# Designing an antibody Fv against an SH3 domain-containing protein

Our target is an SH3 domain-containing protein from Alphaproteobacteria.

Target sequence: MRYRVIEGWTATYPTAIAVRRGDPVTLDGRRDDWEGHLWVWAQARDGCEGWIPDDCVADGQATRDFDAMELTCGAGAILEGIEQTHGWVLCRASDGRSGWVPSNTLVALSD

Starting Fv, numbered sequentially along each chain: VH: QVQLQESGPGLVKPSQTLSLTCSFSGFSLTYFLIKLGWIRQPSGKGLEWLAHIGATGYTRYNPSLKSRLTISKDTSKNQVSLKITSVTAADTAVYFCARAISMRSAFDSWGQGTLVTVSS VL: DIQMTQSTSSLSASVGDRVTITCRASQSVYSQLNWYQQKPGKAVKLLIYWADKLQSGVPSRFSGSGSGTDYTLTISSLQQEDFATYFCQQSHDYPRTFGQGTKLEIK

The predicted pose of the binder on its target:
Amino acid sequence: MRYRVIEGWTATYPTAIAVRRGDPVTLDGRRDDWEGHLWVWAQARDGCEGWIPDDCVADGQATRDFDAMELTCGAGAILEGIEQTHGWVLCRASDGRSGWVPSNTLVALSD
Amino acid sequence: QVQLQESGPGLVKPSQTLSLTCSFSGFSLTYFLIKLGWIRQPSGKGLEWLAHIGATGYTRYNPSLKSRLTISKDTSKNQVSLKITSVTAADTAVYFCARAISMRSAFDSWGQGTLVTVSS
Amino acid sequence: DIQMTQSTSSLSASVGDRVTITCRASQSVYSQLNWYQQKPGKAVKLLIYWADKLQSGVPSRFSGSGSGTDYTLTISSLQQEDFATYFCQQSHDYPRTFGQGTKLEIK
């Protein structure tokens, strides 16, 4: 699925937490409910911290692979959508960069 | 530049419905990480969060007033509205509109407030 | 609901003083704790978010600290424009709740 960016997005953090299924994940109790989706603040084994979907962790371990890297993009850009979760779309830009973009900043291109 | 401006009736009689409007500029409520909320302050008292509405239209209400509150938005007019039904003297307060950014979980921009008095 | 308590309702200090204002939550808020400044006739201003993060445009004499249930706002060298009421607010859970406020009076 291809998308057009209708409102630009700037990555929230300069670095991103990444986890693989089964990795130990530490939660410190911080949480936020965003548009009906629950996010938890997590620390990975390597010490990186960030917001992850609440279902990415169970019993102190990652339940699946998740990389929180966001994609900075301008209005009018054309992106390839790879995956959707929790109100975000994992996208690839024409320059090869990849990252998450909020779904409400995008409109699907139908052809 | 972010700006928020409350408007309201000034005076409302008991048992009527209080209607408030927040007009804003300098940002778009379609931006995913933004919520607009209402906070009130009775004279000489603390702040009480009432409700908020987000970019997708998702709403939350203070459960202590939930049955009396309705928050809505009109993105084409850059407005968010709050209604409070069945008002009493306890609803007399300054009403603030405020913007929250979810990743900080804080109200980073506020209007100057509008006084509403409930009196017969 | 998480209750926020500011045990001091008002305090007086002189320009140049170091001032601390305390806030206690009825349960842990995990540093999801914000501080605001309110002056009569003016919009409320965010000072500190996440317990210790300084909001853009706020003077560096303001700082926050604390964890768990106990948090403080510190003004390192009080200025005349700092006469105001200060509120804490938790953003860990709904409803969002505020402390009662601490009025800072400058002699």

All the structures and binding effects here are computed, and it would take experiments to confirm them.

## Around target Glu35 and Arg31

We begin with heavy-chain Gly54 to His, in CDR-H2, where the glycine only grazes target Glu35. This replacement is predicted to destabilize the complex, so the starting design remains the parent sequence, the one we build on. The histidine rests against target Trp34 and Glu35, but the backbones of heavy-chain Ala55 and Thr56 lose their hydrogen bonds to Glu35. The added bulk probably nudges the loop out of position.

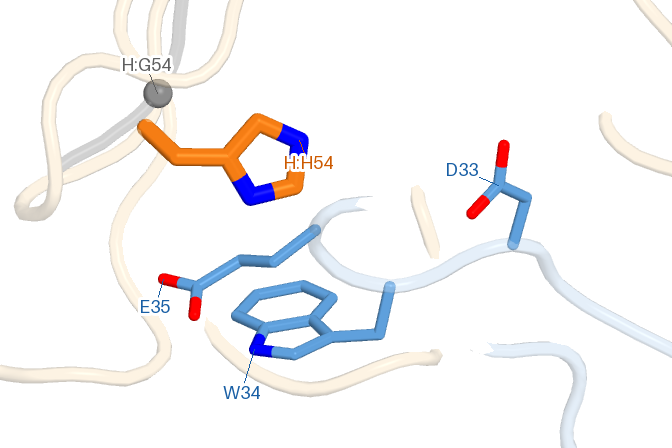
Heavy-chain Gly54 to His, with the old residue in gray, the new one in orange, and target Asp33, Trp34 and Glu35 in blue. In every panel, a dashed line is a polar contact in that particular model; the discussion ignores those that don't recur across predictions.

Next comes light-chain Gln32 to Pro, in CDR-L1. The glutamine lies against target Arg30 and hydrogen-bonds to the backbone of target Arg31. The prediction is a large destabilization, and we keep glutamine. The variant cannot be placed reliably on the target, but proline lacks the side-chain amide and may also distort the loop.

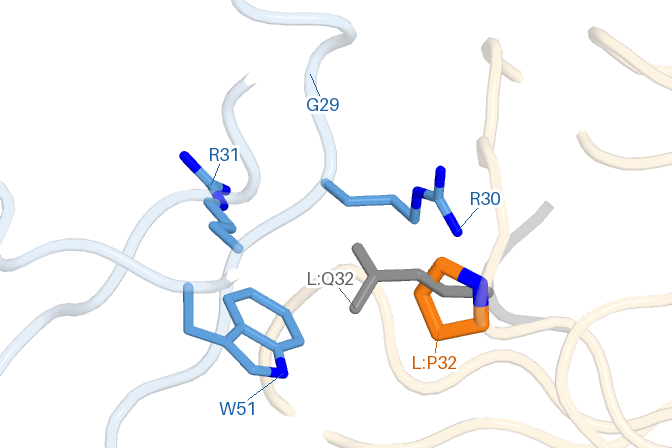
Light-chain Gln32 to Pro, overlaid on the earlier design's pose, near target Arg30, Arg31 and Trp51.

Now take two replacements together: heavy-chain Thr30 to His, in CDR-H1, and light-chain Gln32 to Trp. The threonine hydrogen-bonds to target Glu7 and, through its backbone, to target Asn104, while the glutamine touches the two arginines we just met. The pair is predicted to destabilize the complex severely, and neither is kept. Again we have no trustworthy structure. Losing the glutamine is a plausible cause, though we cannot separate the two effects.

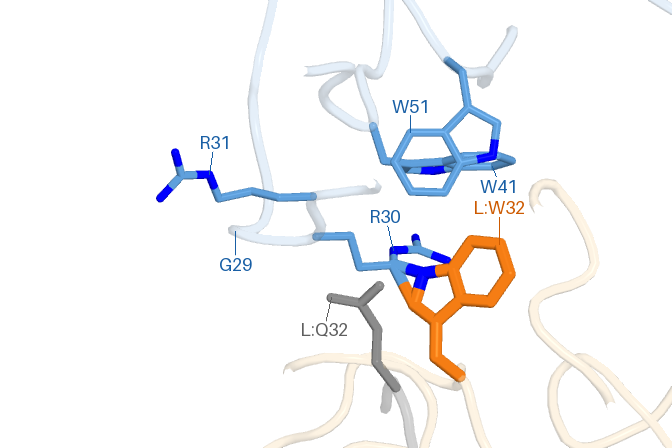
Light-chain Gln32 to Trp, with target Arg30, Arg31, Trp41 and Trp51.

## The heavy-chain loops around target Trp34 and Trp9

Consider heavy-chain Lys35 to Ala, in CDR-H1. The lysine leans on target Trp34 and hydrogen-bonds to the backbone of target Asp33. This step is predicted to stabilize the complex, and Ala35 enters the parent sequence. Alanine still touches Trp34, and light-chain Tyr94 now contacts Asp33 and bonds to its backbone. Light-chain Trp50 also reaches target Arg30, although heavy-chain Thr56 loses its backbone bond to target Glu35. Removing a long, charged side chain may let the surfaces settle together.

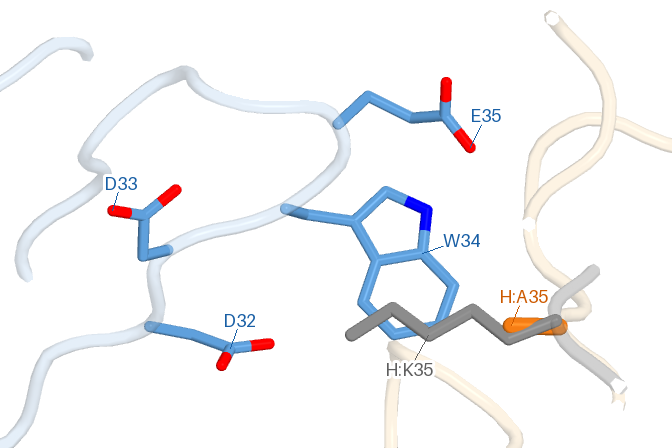
Heavy-chain Lys35 to Ala, beside target Asp32, Asp33, Trp34 and Glu35.

What about heavy-chain Ala55 to Lys? This CDR-H2 alanine uses its backbone to hydrogen-bond to target Glu35. The modelled complex is destabilized, so alanine stays. Lysine preserves that bond and reaches target Asn104, but contacts shift elsewhere. Some form, while light-chain Trp50 leaves target Arg30 and light-chain Tyr94 no longer rests on target Asp33. Those losses may outweigh the gains.

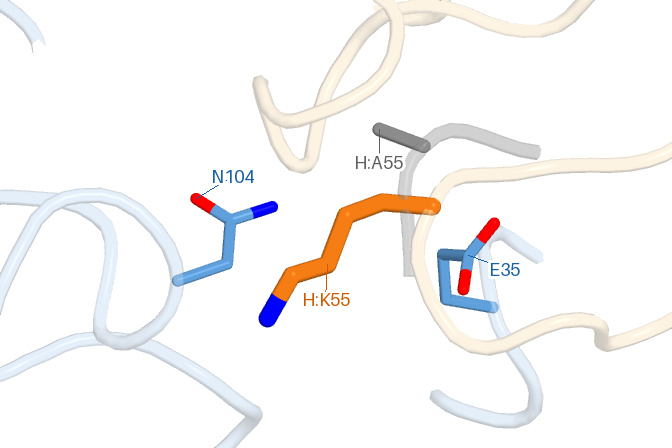
Heavy-chain Ala55 to Lys, with target Glu35 and Asn104.

Back in CDR-H1, we have heavy-chain Phe32 to Tyr. The phenylalanine nestles among target Trp34, Glu35, Trp88 and Pro102, with a backbone hydrogen bond to Trp34. Tyrosine is predicted to stabilize the complex, and we carry it forward. It retains all those contacts and also touches target Trp9 and Asn104. The slightly longer side chain seems to fill this partly aromatic, partly polar site more completely.

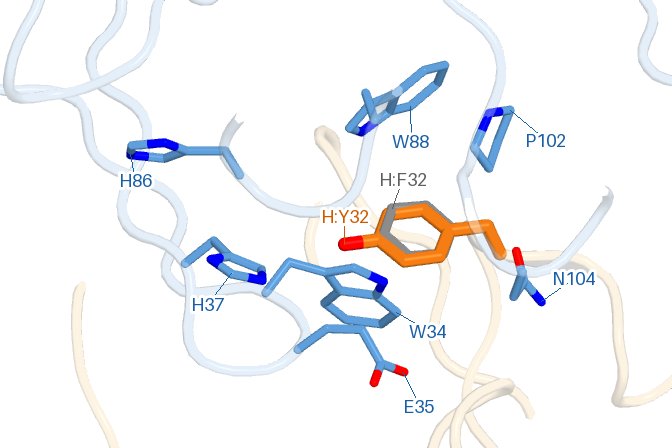
Heavy-chain Phe32 to Tyr, among target Trp34, Glu35, Trp88, Pro102 and Asn104.

Next door is heavy-chain Tyr31 to Phe, where the tyrosine lies against target Trp9. Here the calculation points to destabilization, and the parent sequence is unchanged. Phenylalanine touches the same tryptophan, so the contacts do not explain the difference.

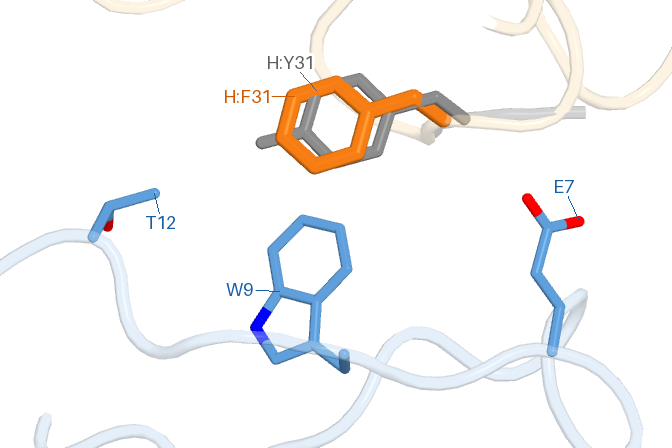
Heavy-chain Tyr31 to Phe, near target Glu7, Trp9 and Thr12.

In CDR-H3, one step combines heavy-chain Ala100 to Ile with heavy-chain Ile101 to Leu. Both original residues make only glancing contact with target Trp34. Together the replacements are predicted to stabilize the complex, and both join the parent sequence. Ile100 now presses against Trp34, whereas Leu101 has no lasting contact with the target, and heavy-chain Met103 loses a backbone bond to target Asp32. Better hydrophobic coverage of the tryptophan is a reasonable explanation, but neither replacement is tested alone.

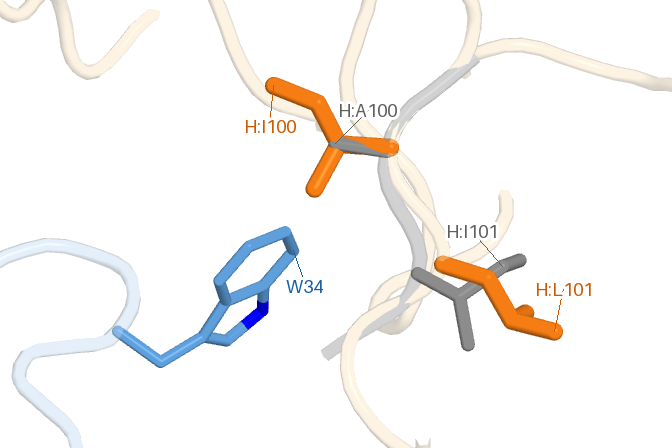
Heavy-chain Ala100 to Ile and Ile101 to Leu, beside target Trp34.

Along the same loop comes heavy-chain Ser102 to Ile. The serine also sits against target Trp34. We get a predicted destabilization, so serine stays. Isoleucine keeps that contact and adds no other, leaving the cause unclear. Perhaps a branched, nonpolar group is a poor neighbor for target Asp32.

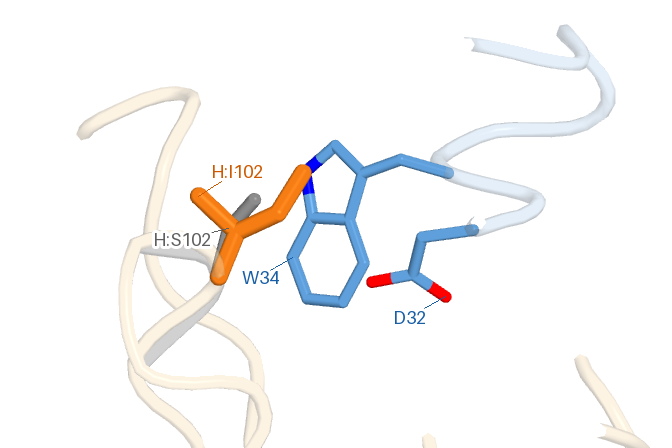
Heavy-chain Ser102 to Ile, with target Asp32 and Trp34.

We then revisit heavy-chain Tyr31 to Phe, now with the altered CDR-H3 in place and the tyrosine still on target Trp9. Once more the replacement is predicted to destabilize the complex and is dropped. The ring contact survives, so the hydroxyl appears to matter in a way the contacts do not reveal.

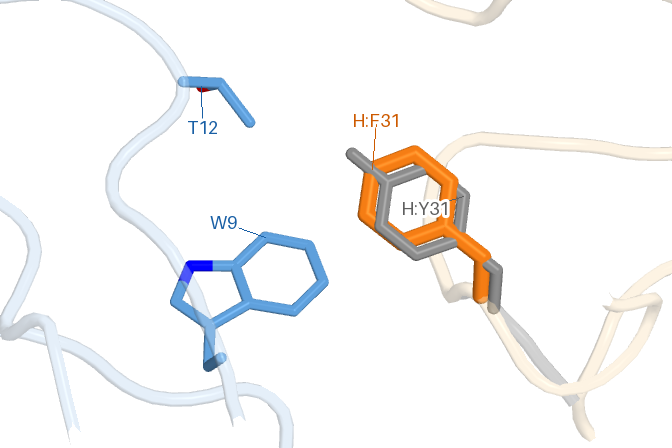
Heavy-chain Tyr31 to Phe, alongside target Trp9 and Thr12.

Our next step is heavy-chain Gly54 to Tyr, at the glycine that brushes target Glu35. The computed destabilization is large, and glycine remains. Like histidine, tyrosine meets target Trp34 and Glu35 while costing heavy-chain Ala55 its backbone bond to Glu35. Light-chain Tyr94 also loses its bond to target Asp33, and light-chain Trp50 leaves target Arg30. Both variants suggest there is too little room here for a ring.

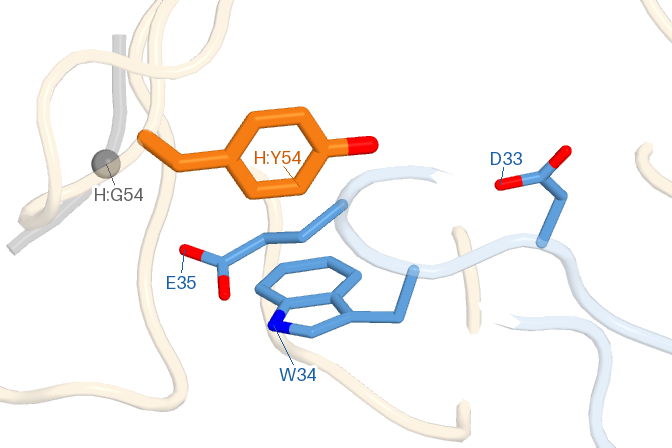
Heavy-chain Gly54 to Tyr, next to target Asp33, Trp34 and Glu35.

## The charged stretch from target Arg31 to Asp33

Turn to light-chain Asp93 to Asn, in CDR-L3, where the aspartate forms a salt bridge with target Arg31. Predicted stability is essentially unchanged, and the parent sequence keeps aspartate. Asparagine hydrogen-bonds to the same arginine, which apparently serves about as well.

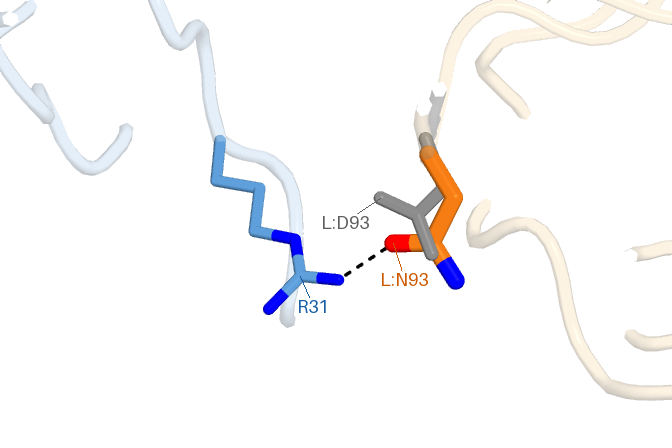
Light-chain Asp93 to Asn, with target Arg31.

In that loop we also try light-chain Arg96 to Ile. The arginine makes a salt bridge with target Asp32. The modelled complex is about as stable as before, so the replacement is not adopted. Isoleucine has no persistent target contact, but heavy-chain Ser102 and the backbone of heavy-chain Met103 now hydrogen-bond to Asp32, possibly compensating.

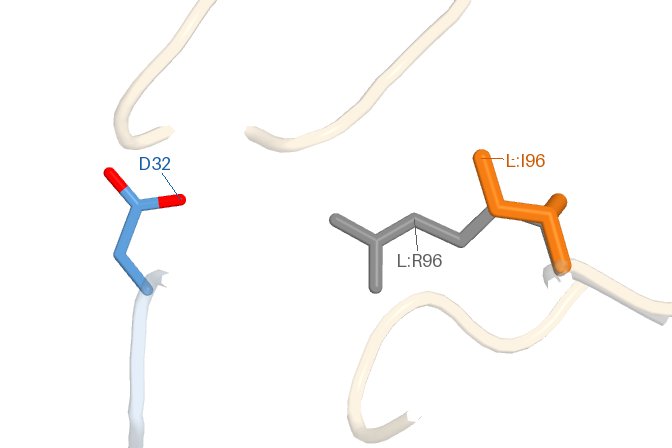
Light-chain Arg96 to Ile, with target Asp32.

Over in CDR-H2, heavy-chain Arg60 to Ser changes the salt-bridge partner of target Asp33. The predicted effect is neutral, and we retain arginine. Serine does not hold on to the target, and no compensating contact appears. The bridge may earn little more than it costs to strip water from its charges.

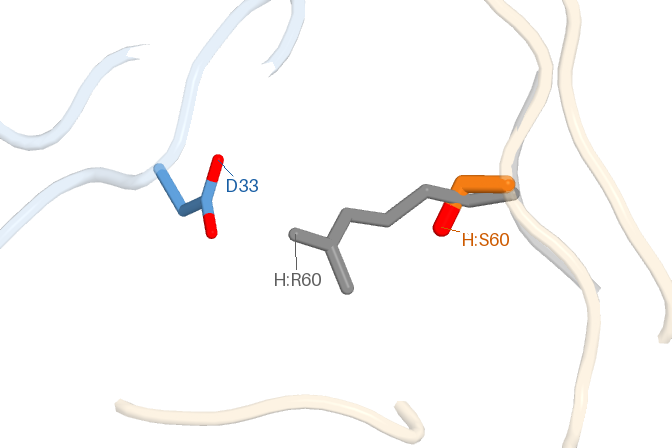
Heavy-chain Arg60 to Ser, with target Asp33.

Now consider heavy-chain Met103 to Gly, in CDR-H3. In the parent sequence, the methionine rests on target Thr12. This replacement is predicted to stabilize the complex, and we keep it. The glycine backbone and heavy-chain Ser102 both hydrogen-bond to target Asp32, while light-chain Arg96 gives up its salt bridge there. Glycine's flexibility probably helps the loop turn its donors toward the carboxylate.

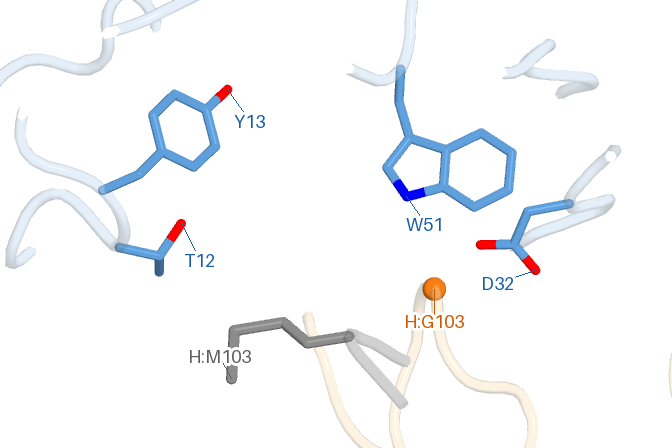
Heavy-chain Met103 to Gly, near target Thr12, Tyr13, Asp32 and Trp51.

## The whole interface

The best design carries heavy-chain Phe32 to Tyr, Lys35 to Ala, Ala100 to Ile, Ile101 to Leu and Met103 to Gly, with the light chain unchanged. Together these are predicted to stabilize the complex greatly relative to the start, and the interface is modelled with confidence.

Final sequence: VH: QVQLQESGPGLVKPSQTLSLTCSFSGFSLTYYLIALGWIRQPSGKGLEWLAHIGATGYTRYNPSLKSRLTISKDTSKNQVSLKITSVTAADTAVYFCARILSGRSAFDSWGQGTLVTVSS VL: DIQMTQSTSSLSASVGDRVTITCRASQSVYSQLNWYQQKPGKAVKLLIYWADKLQSGVPSRFSGSGSGTDYTLTISSLQQEDFATYFCQQSHDYPRTFGQGTKLEIK

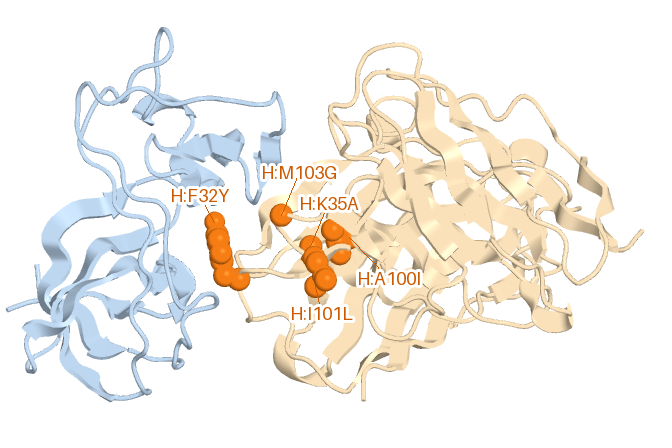
The whole final complex, with the target in pale blue, the binder in pale orange, and side chains that differ from the start as orange spheres.

So what does this target want? The predictions favor surrounding target Trp34 with heavy-chain residues of well-matched size: tyrosine at 32, a small alanine at 35, and hydrophobic Ile100, tested only alongside Leu101. Against target Trp9, they prefer tyrosine to phenylalanine at heavy-chain 31.

Along the target's charged stretch, they favor hydrogen bonds, with small heavy-chain Ser102, Gly103 and Ser105 meeting target Asp32, and light-chain Gln32 and Tyr94 holding the target backbone. The salt bridges from heavy-chain Arg60 and light-chain Asp93 and Arg96 each look dispensable when removed singly.

They argue against rings at heavy-chain 54, lysine at heavy-chain 35 or 55, isoleucine at heavy-chain 102, and proline, or possibly tryptophan, at light-chain 32. In these models, a larger side chain can gain contacts of its own and still cost its neighbors more.